Mutating a minibinder against the plasmid stabilization protein ParE

Target, ParE from Flavobacterium: MEKRIVYTPSFENYLIDLITILFFEEYFSYIENAEKYVIALRDEIEKYIDVRQHYKTPKFLSQYGSYFIVVSLNNKTSWYVFFDQRDQRYLVQYITNNHMEEANSLTLS

Starting binder, 67 residues: REERRKVIIEYFKKYLLEEAKDDPEVSKIVKEALKALADGDNEKTLKLAPKLPSNLSNVLTNLVKIQ

The two are predicted to dock like this:
């Protein structure tokens, strides 16, 4: 009856890497605040994954799931969270944002 | 910049130790890996990383990259 959310290991690892990116790129003065932001982002995903509009994943990203939602913690960044759904079970596989191309480049290099 | 790199390294060293503290086998591997990292022995550090749970292995691998 209740939703069940499962995160892939790669998604979990990305959230941990995001703490590094946010602090190294000087979005936060203290690494603890980067950590809080990432925890809040995960909480937002869990709160809205069954409530917000499910958009169809573009074909070039279909490896990460059939759907995505949009979540925000502030008015500057939109997060795109990719997942598959079977009944009330959600498999969350990937996350990116409208600015992440630059951050992803730094992370992937 | 470089000061931020040091902060990140120390944060994740603490993260590794805290996450491993309740599992003696994992804690032993973390401590061995952190010693290898401090000695600059990246080869040994990276050989130890796969023996850890995925989250901890990822963190350790990233520490090698950052350092």

The site on ParE is mostly helical. Its hydrophobic surface is formed by Ile16, Ile19, Phe23, Phe24 and Ile31, alongside the polar Asn13, Asp17, Thr20 and Glu35 and a loop bearing Glu26 and Phe28. Helix 1 of the binder covers the hydrophobic surface and reaches the loop, while helix 4 meets the target's Asn13 and Asp17. All structures and effects on binding described here are computed, not measured.

1. The first candidate is N58L. In binder helix 4, Asn58 rests against target Asn13 and hydrogen-bonds to Asp17. The mutation is predicted to impair binding. No reliable model of the complex emerges, but leucine cannot make that side-chain hydrogen bond, which may explain the loss.

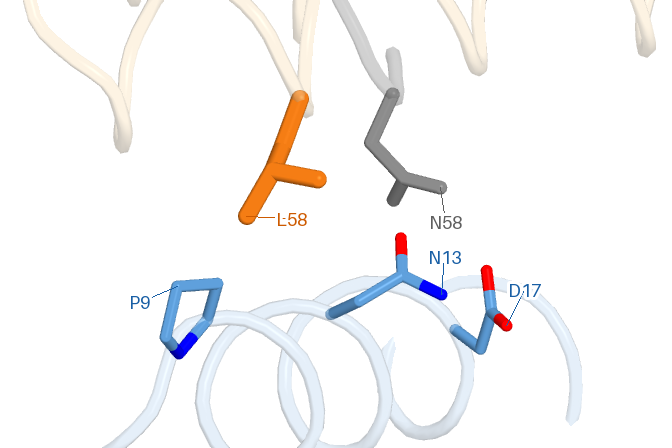
N58L beside target Pro9, Asn13 and Asp17, with the old side chain gray, the new one orange and target residues blue. In every panel, a dashed line is a polar contact in that particular model; only those that persist from model to model count as bonds in the text.

2. R4Q changes Arg4 in helix 1, which hydrogen-bonds to the backbone of target Phe23 and Phe28 and lies against Phe23 and Glu26. This candidate is predicted to bind far worse than the start. Its placement is uncertain; the shorter, neutral glutamine probably cannot reproduce arginine's bonds to the backbone.

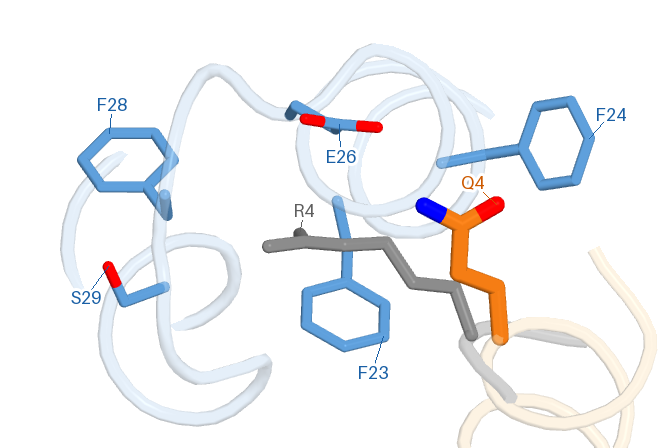
R4Q laid onto the earlier pose, near target Phe23, Glu26 and Phe28.

3. R1H/R4H replaces the same arginine along with Arg1, a binder loop residue that only grazes target Phe24 and Glu26. The pair is predicted to be very harmful. There is no dependable structure to inspect, though losing Arg4 could be enough, judging from R4Q.

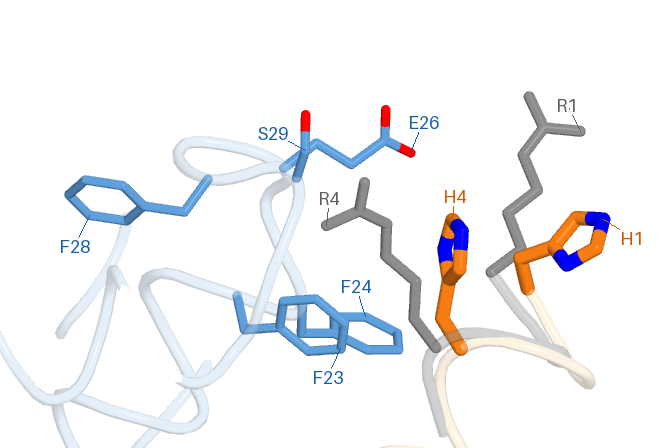
R1H/R4H superimposed on the earlier pose, near target Phe23, Phe24, Glu26 and Phe28.

4. N58H puts histidine in place of the asparagine that meets target Asn13 and Asp17. It is predicted to improve binding greatly, and this becomes the best design so far. His58 keeps the Asn13 contact and the hydrogen bond to Asp17, and now packs against Asp17 too. Elsewhere, binder Arg4 gains contact with target Phe24, and binder Val59 with target Ile16. The ring probably helps by adding surface while retaining the polar atoms that leucine lacks.

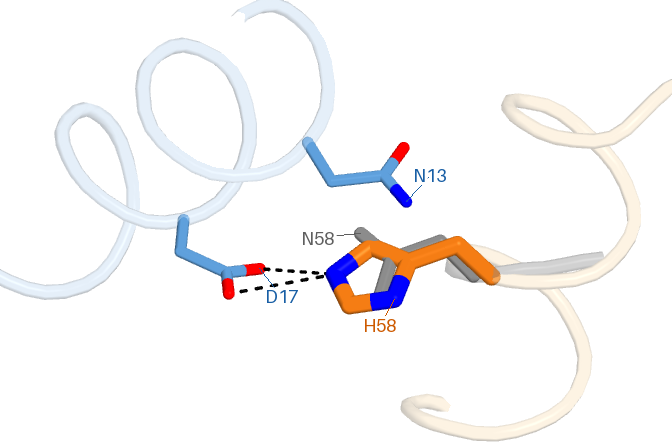
N58H with target Asn13 and Asp17.

5. With His58 in place, I8V/K31E shortens Ile8 of helix 1, which sits against target Thr20, Phe23 and Phe24, and reverses the charge of Lys31 in helix 2, which has no lasting target contact. The candidate is predicted to bind worse. Val8 keeps the same neighbors, Glu31 stays off the interface, and binder Phe12 even gains contact with target Thr20, so the contacts do not explain the loss. Looser packing or the altered charge could be responsible.

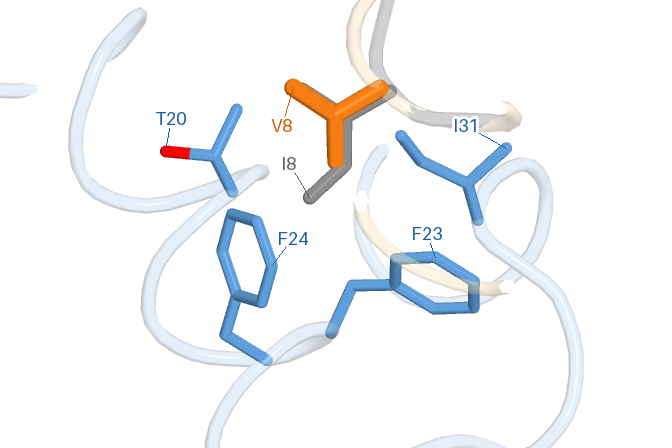
I8V among target Thr20, Phe23, Phe24 and Ile31.

6. V7T/F12W alters helix 1, where Val7 touches target Phe23 and Ile31, and Phe12 touches target Ile16 and Ile19. Together the mutations are predicted to stabilize the complex, and both are carried forward. Thr7 keeps valine's contacts, while Trp12 keeps phenylalanine's and adds a hydrogen bond to target Thr20. Binder Arg1 also forms a salt bridge with target Glu25. An indole plausibly suits a hydrophobic patch with a hydroxyl beside it, but this candidate alone cannot separate the two mutations.

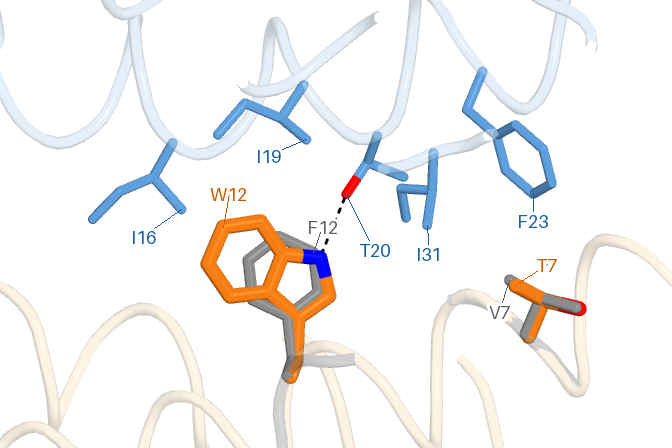
V7T/F12W with target Ile16, Ile19, Thr20, Phe23 and Ile31.

7. Y11L/H58T involves both contact helices. Binder Tyr11 lies against target Ile19, Ile31 and Glu35 and hydrogen-bonds to Glu35; binder His58 bonds to target Asp17 and by now touches Ile16 as well as Asn13. The result is predicted to bind far worse. The new contacts cannot be assigned with confidence. Leucine lacks tyrosine's hydroxyl and threonine lacks histidine's reach, so either bond to a target carboxylate may be lost.

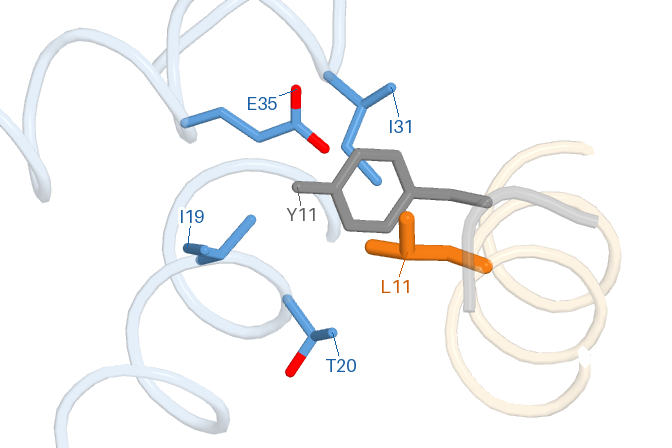
Y11L near target Ile19, Ile31 and Glu35.

8. W12V/Y15W/H58L replaces Trp12 and His58, the partners of target Thr20 and Asp17, and enlarges Tyr15 of helix 1, which just brushes target Ile16. This combination is predicted to destabilize the complex severely. It yields no trustworthy pose. Trading two hydrogen-bonding rings for aliphatic side chains is a likely cause, and the effect of Trp15 is unknown.

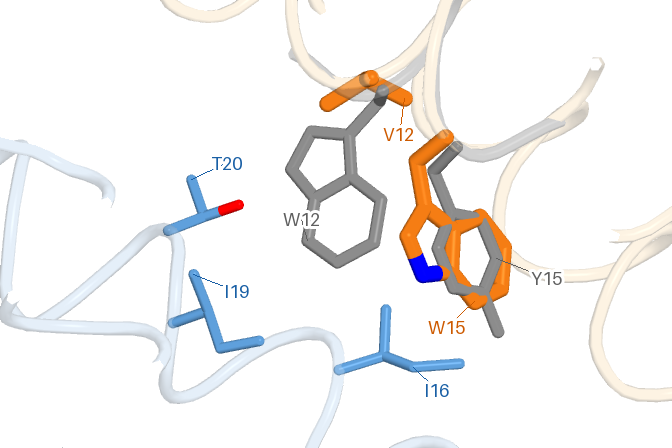
W12V/Y15W laid onto the earlier pose, by target Ile16, Ile19 and Thr20.

9. In R1S/A38D/N55Y, the outgoing Arg1 touches target Phe24 and pairs with Glu25. Ala38 in helix 2 makes no persistent contact, and Asn55 in helix 4 only skims target Asn13 and Ile16. The set is predicted to be helpful, and all three join the best design so far. Ser1 gives up the salt bridge and Asp38 remains off the interface, but Tyr55 now packs against target Ile16. Better cover of that hydrophobic residue may account for the gain, although no mutation is tested alone.

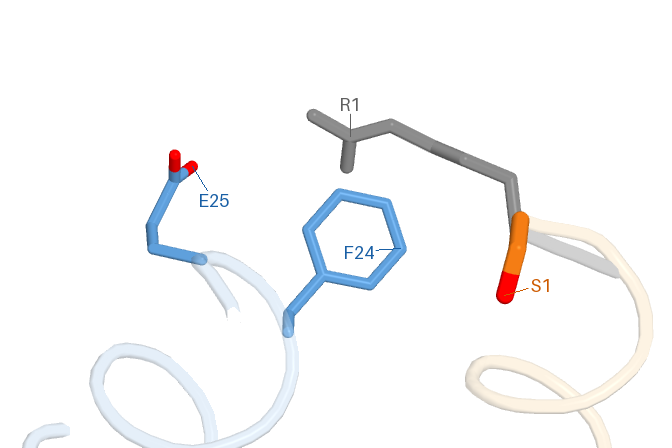
R1S beside target Phe24 and Glu25.

10. R4Y substitutes tyrosine for the arginine that bonds to the target backbone and touches Phe23, Phe24 and Glu26. It is predicted to impair binding sharply. Tyr4 still lies against target Phe23 and Glu26, but the backbone hydrogen bonds and the Phe24 contact are gone. Packing alone seems insufficient here.

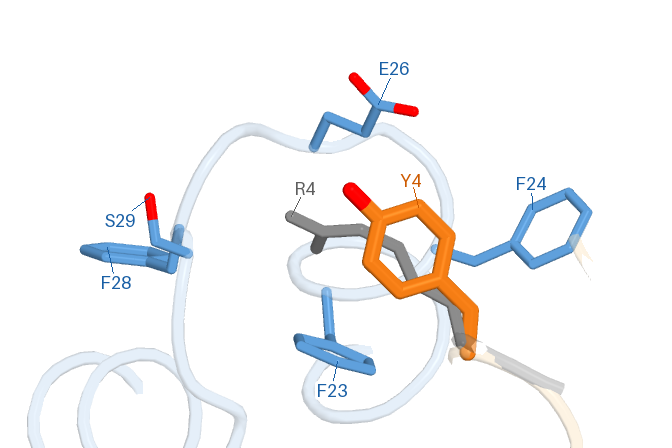
R4Y with target Phe23, Phe24, Glu26 and Phe28.

11. R4P/V59M/N62T changes Arg4 again, together with two helix 4 residues: Val59, which touches target Ile16, and Asn62, which hydrogen-bonds to target Asp17. The trio is predicted to be very harmful. How it would dock is unclear. Proline cannot donate arginine's hydrogen bonds and may distort helix 1, though the other mutations could contribute.

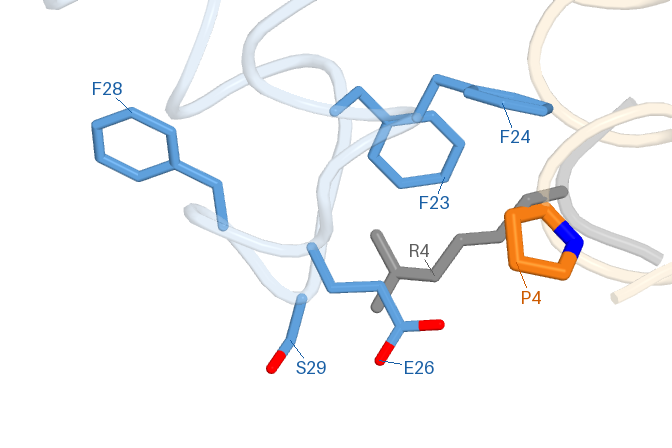
R4P near target Phe23, Glu26 and Phe28.

12. T7V restores the original valine where binder Thr7 meets target Phe23 and Ile31. The reversal is predicted to be harmless, with no real gain, so Thr7 stays. Valine touches the same residues, suggesting that the small, branched shape matters more than the hydroxyl. By inference, F12W probably supplies the gain in candidate 6.

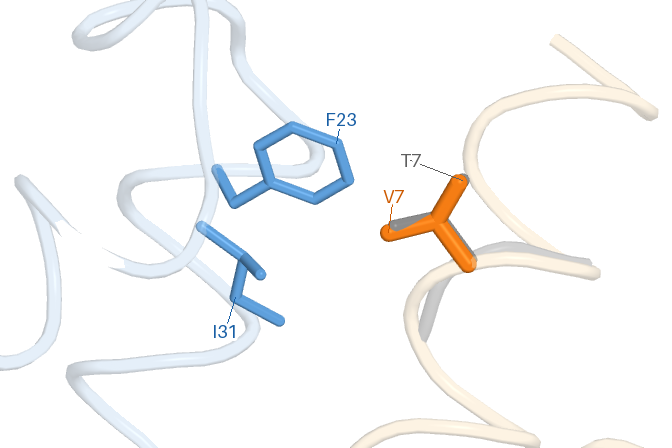
T7V against target Phe23 and Ile31.

13. W12L/Y55N/H58T replaces three binder rings that all touch target Ile16, including those that hydrogen-bond to Thr20 and Asp17. The candidate is predicted to bind worse. Leu12 touches target Thr20 without bonding to it, Thr58 retains only target Asn13, and Asn55 meets target Pro9 and makes a backbone hydrogen bond with Asn13. Binder Tyr15 settles onto target Ile16, but binder Val59 leaves it, and binder Asn62 loses its bond to target Asp17. The new contacts apparently fail to make up for the lost ones.

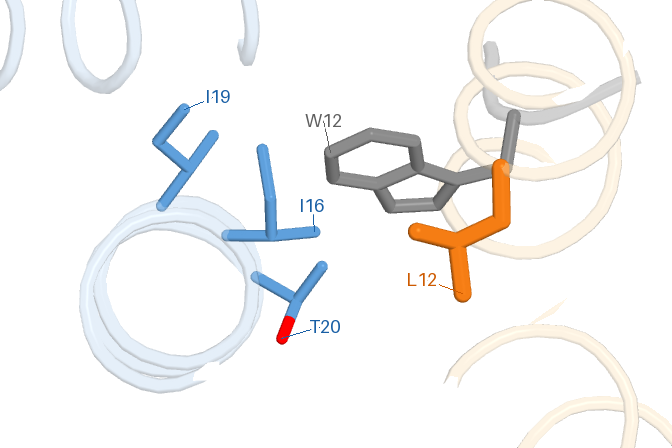
W12L with target Ile16, Ile19 and Thr20.

14. Y11L/N62H exchanges the tyrosine bonded to target Glu35 and the asparagine bonded to target Asp17. These mutations are predicted to destabilize the complex greatly. The binding geometry is unresolved. Sharing Y11L with candidate 7 casts suspicion on the loss of tyrosine, but neither candidate isolates it.

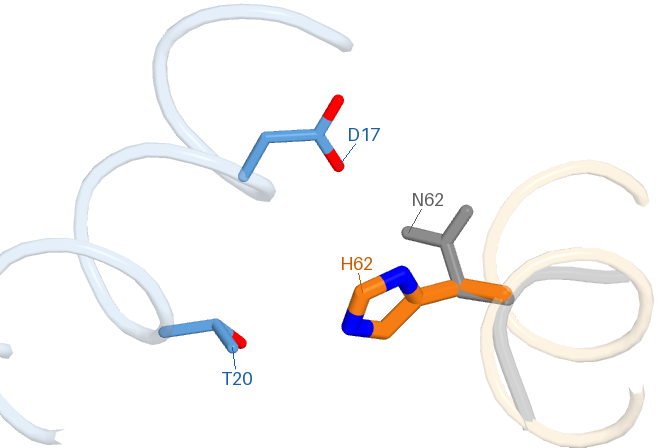
N62H superimposed on the earlier pose, beside target Asp17 and Thr20.

15. I8L swaps in an isomer where binder Ile8 contacts target Thr20, Phe23 and Phe24. It is predicted to leave binding about the same, and Ile8 is retained. Leu8 keeps those contacts and also reaches target Ile31. An equally large aliphatic side chain seems to serve as well, and an extra contact need not bring a benefit.

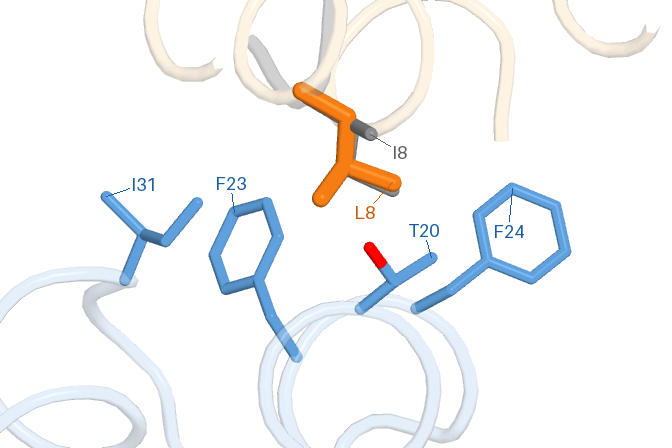
I8L among target Thr20, Phe23, Phe24 and Ile31.

16. T7Y/W12Q enlarges binder Thr7, next to target Phe23 and Ile31, and replaces the tryptophan that covers target Ile16 and Ile19 and bonds to Thr20. The pair is predicted to be harmful. Tyr7 contacts only target Phe23 and Gln12 only target Thr20, while binder His58 loses touch with target Ile16. Poorer cover of the target's isoleucines is a likely reason, and either mutation may play a part.

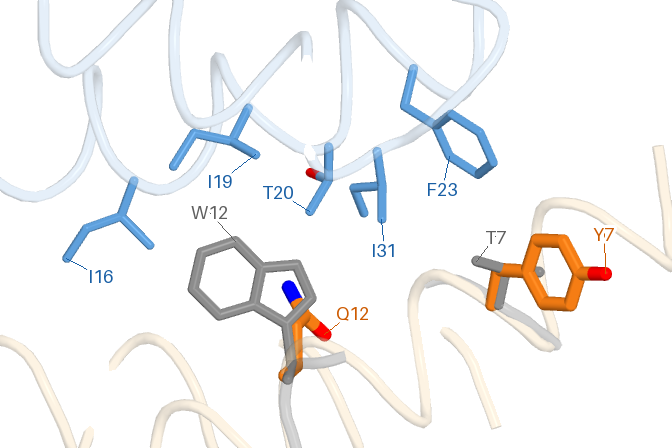
T7Y/W12Q with target Ile16, Ile19, Thr20, Phe23 and Ile31.

17. R4G/Y11W/N62T alters the side chains that hydrogen-bond to the target's backbone, Glu35 and Asp17, respectively. This candidate is predicted to bind far worse. Gly4 and Thr62 scarcely reach the target, and Trp11 preserves tyrosine's packing partners without the bond to Glu35. Losing polar anchors across the site probably explains the drop.

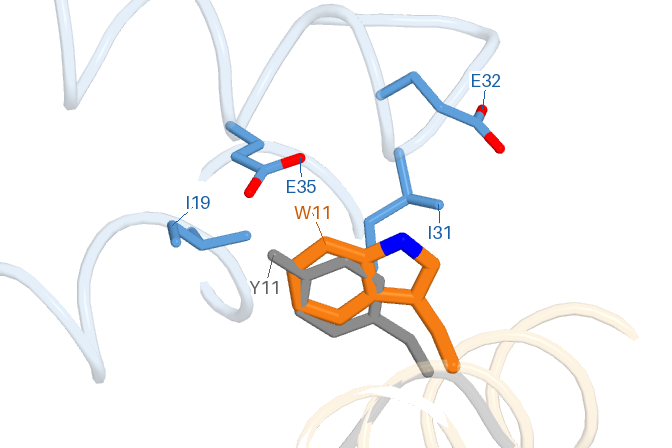
Y11W near target Ile19, Ile31, Glu32 and Glu35.

18. R4F/Y11K replaces the arginine at the target's loop and the tyrosine over target Ile19, Ile31 and Glu35. It is predicted to impair binding severely. No convincing bound arrangement is found. Phenylalanine has no side-chain hydrogen-bond donor, and lysine, despite a charge complementary to Glu35, may cover the isoleucines poorly.

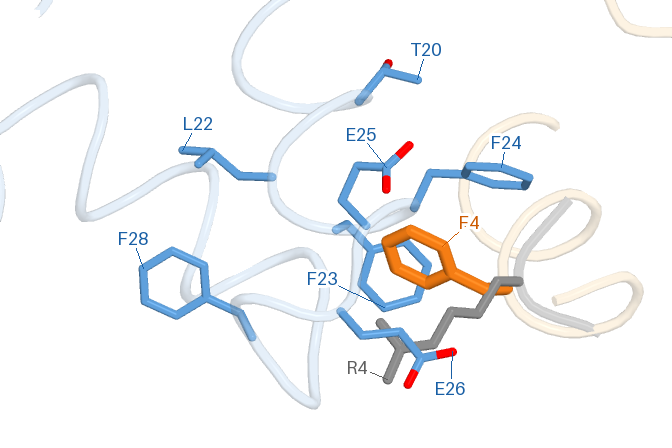
R4F laid onto the earlier pose, near target Phe23, Phe24, Glu26 and Phe28.

The best design overall is candidate 9, which carries R1S/V7T/F12W/A38D/N55Y/N58H. It is predicted to bind far better than the start, and its interface is modelled with confidence.

Final sequence: SEERRKTIIEYWKKYLLEEAKDDPEVSKIVKEALKALDDGDNEKTLKLAPKLPSYLSHVLTNLVKIQ

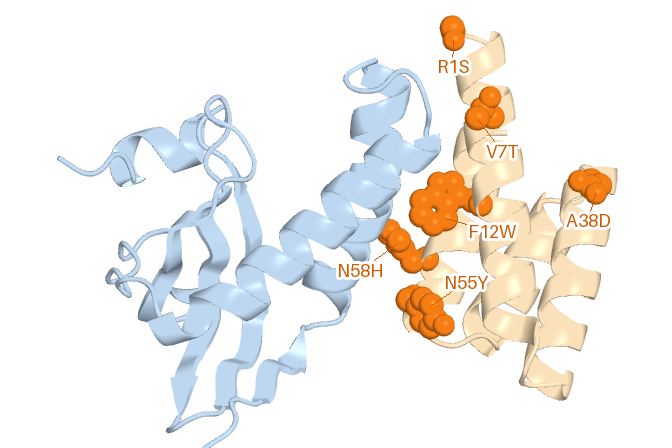
The final complex, with the target pale blue, the binder pale orange and side chains that differ from the start as orange spheres.

Against ParE, the predictions favor hydrophobic packing combined with well-placed hydrogen bonds. The clearest preference is for arginine at binder position 4, bonding to the backbone of target Phe23 and Phe28. Along helix 1, the target's Phe23 region accepts threonine or valine at position 7 and isoleucine or leucine at position 8. Tyrosine is favored at 11, covering target Ile19 and Ile31 while bonding to Glu35, and tryptophan at 12, covering target Ile16 and Ile19 while bonding to Thr20.

On helix 4, the predictions favor histidine at 58, with Asn62 as a further partner for target Asp17, and Tyr55 and Val59 against target Ile16. The evidence for positions 11, 12, 55, 59 and 62 comes from combined mutations and is less direct. The changes to avoid are replacing Arg4, putting leucine at 58 and, more tentatively, exchanging the rings at 11 and 12 for side chains that cannot both pack and hydrogen-bond there.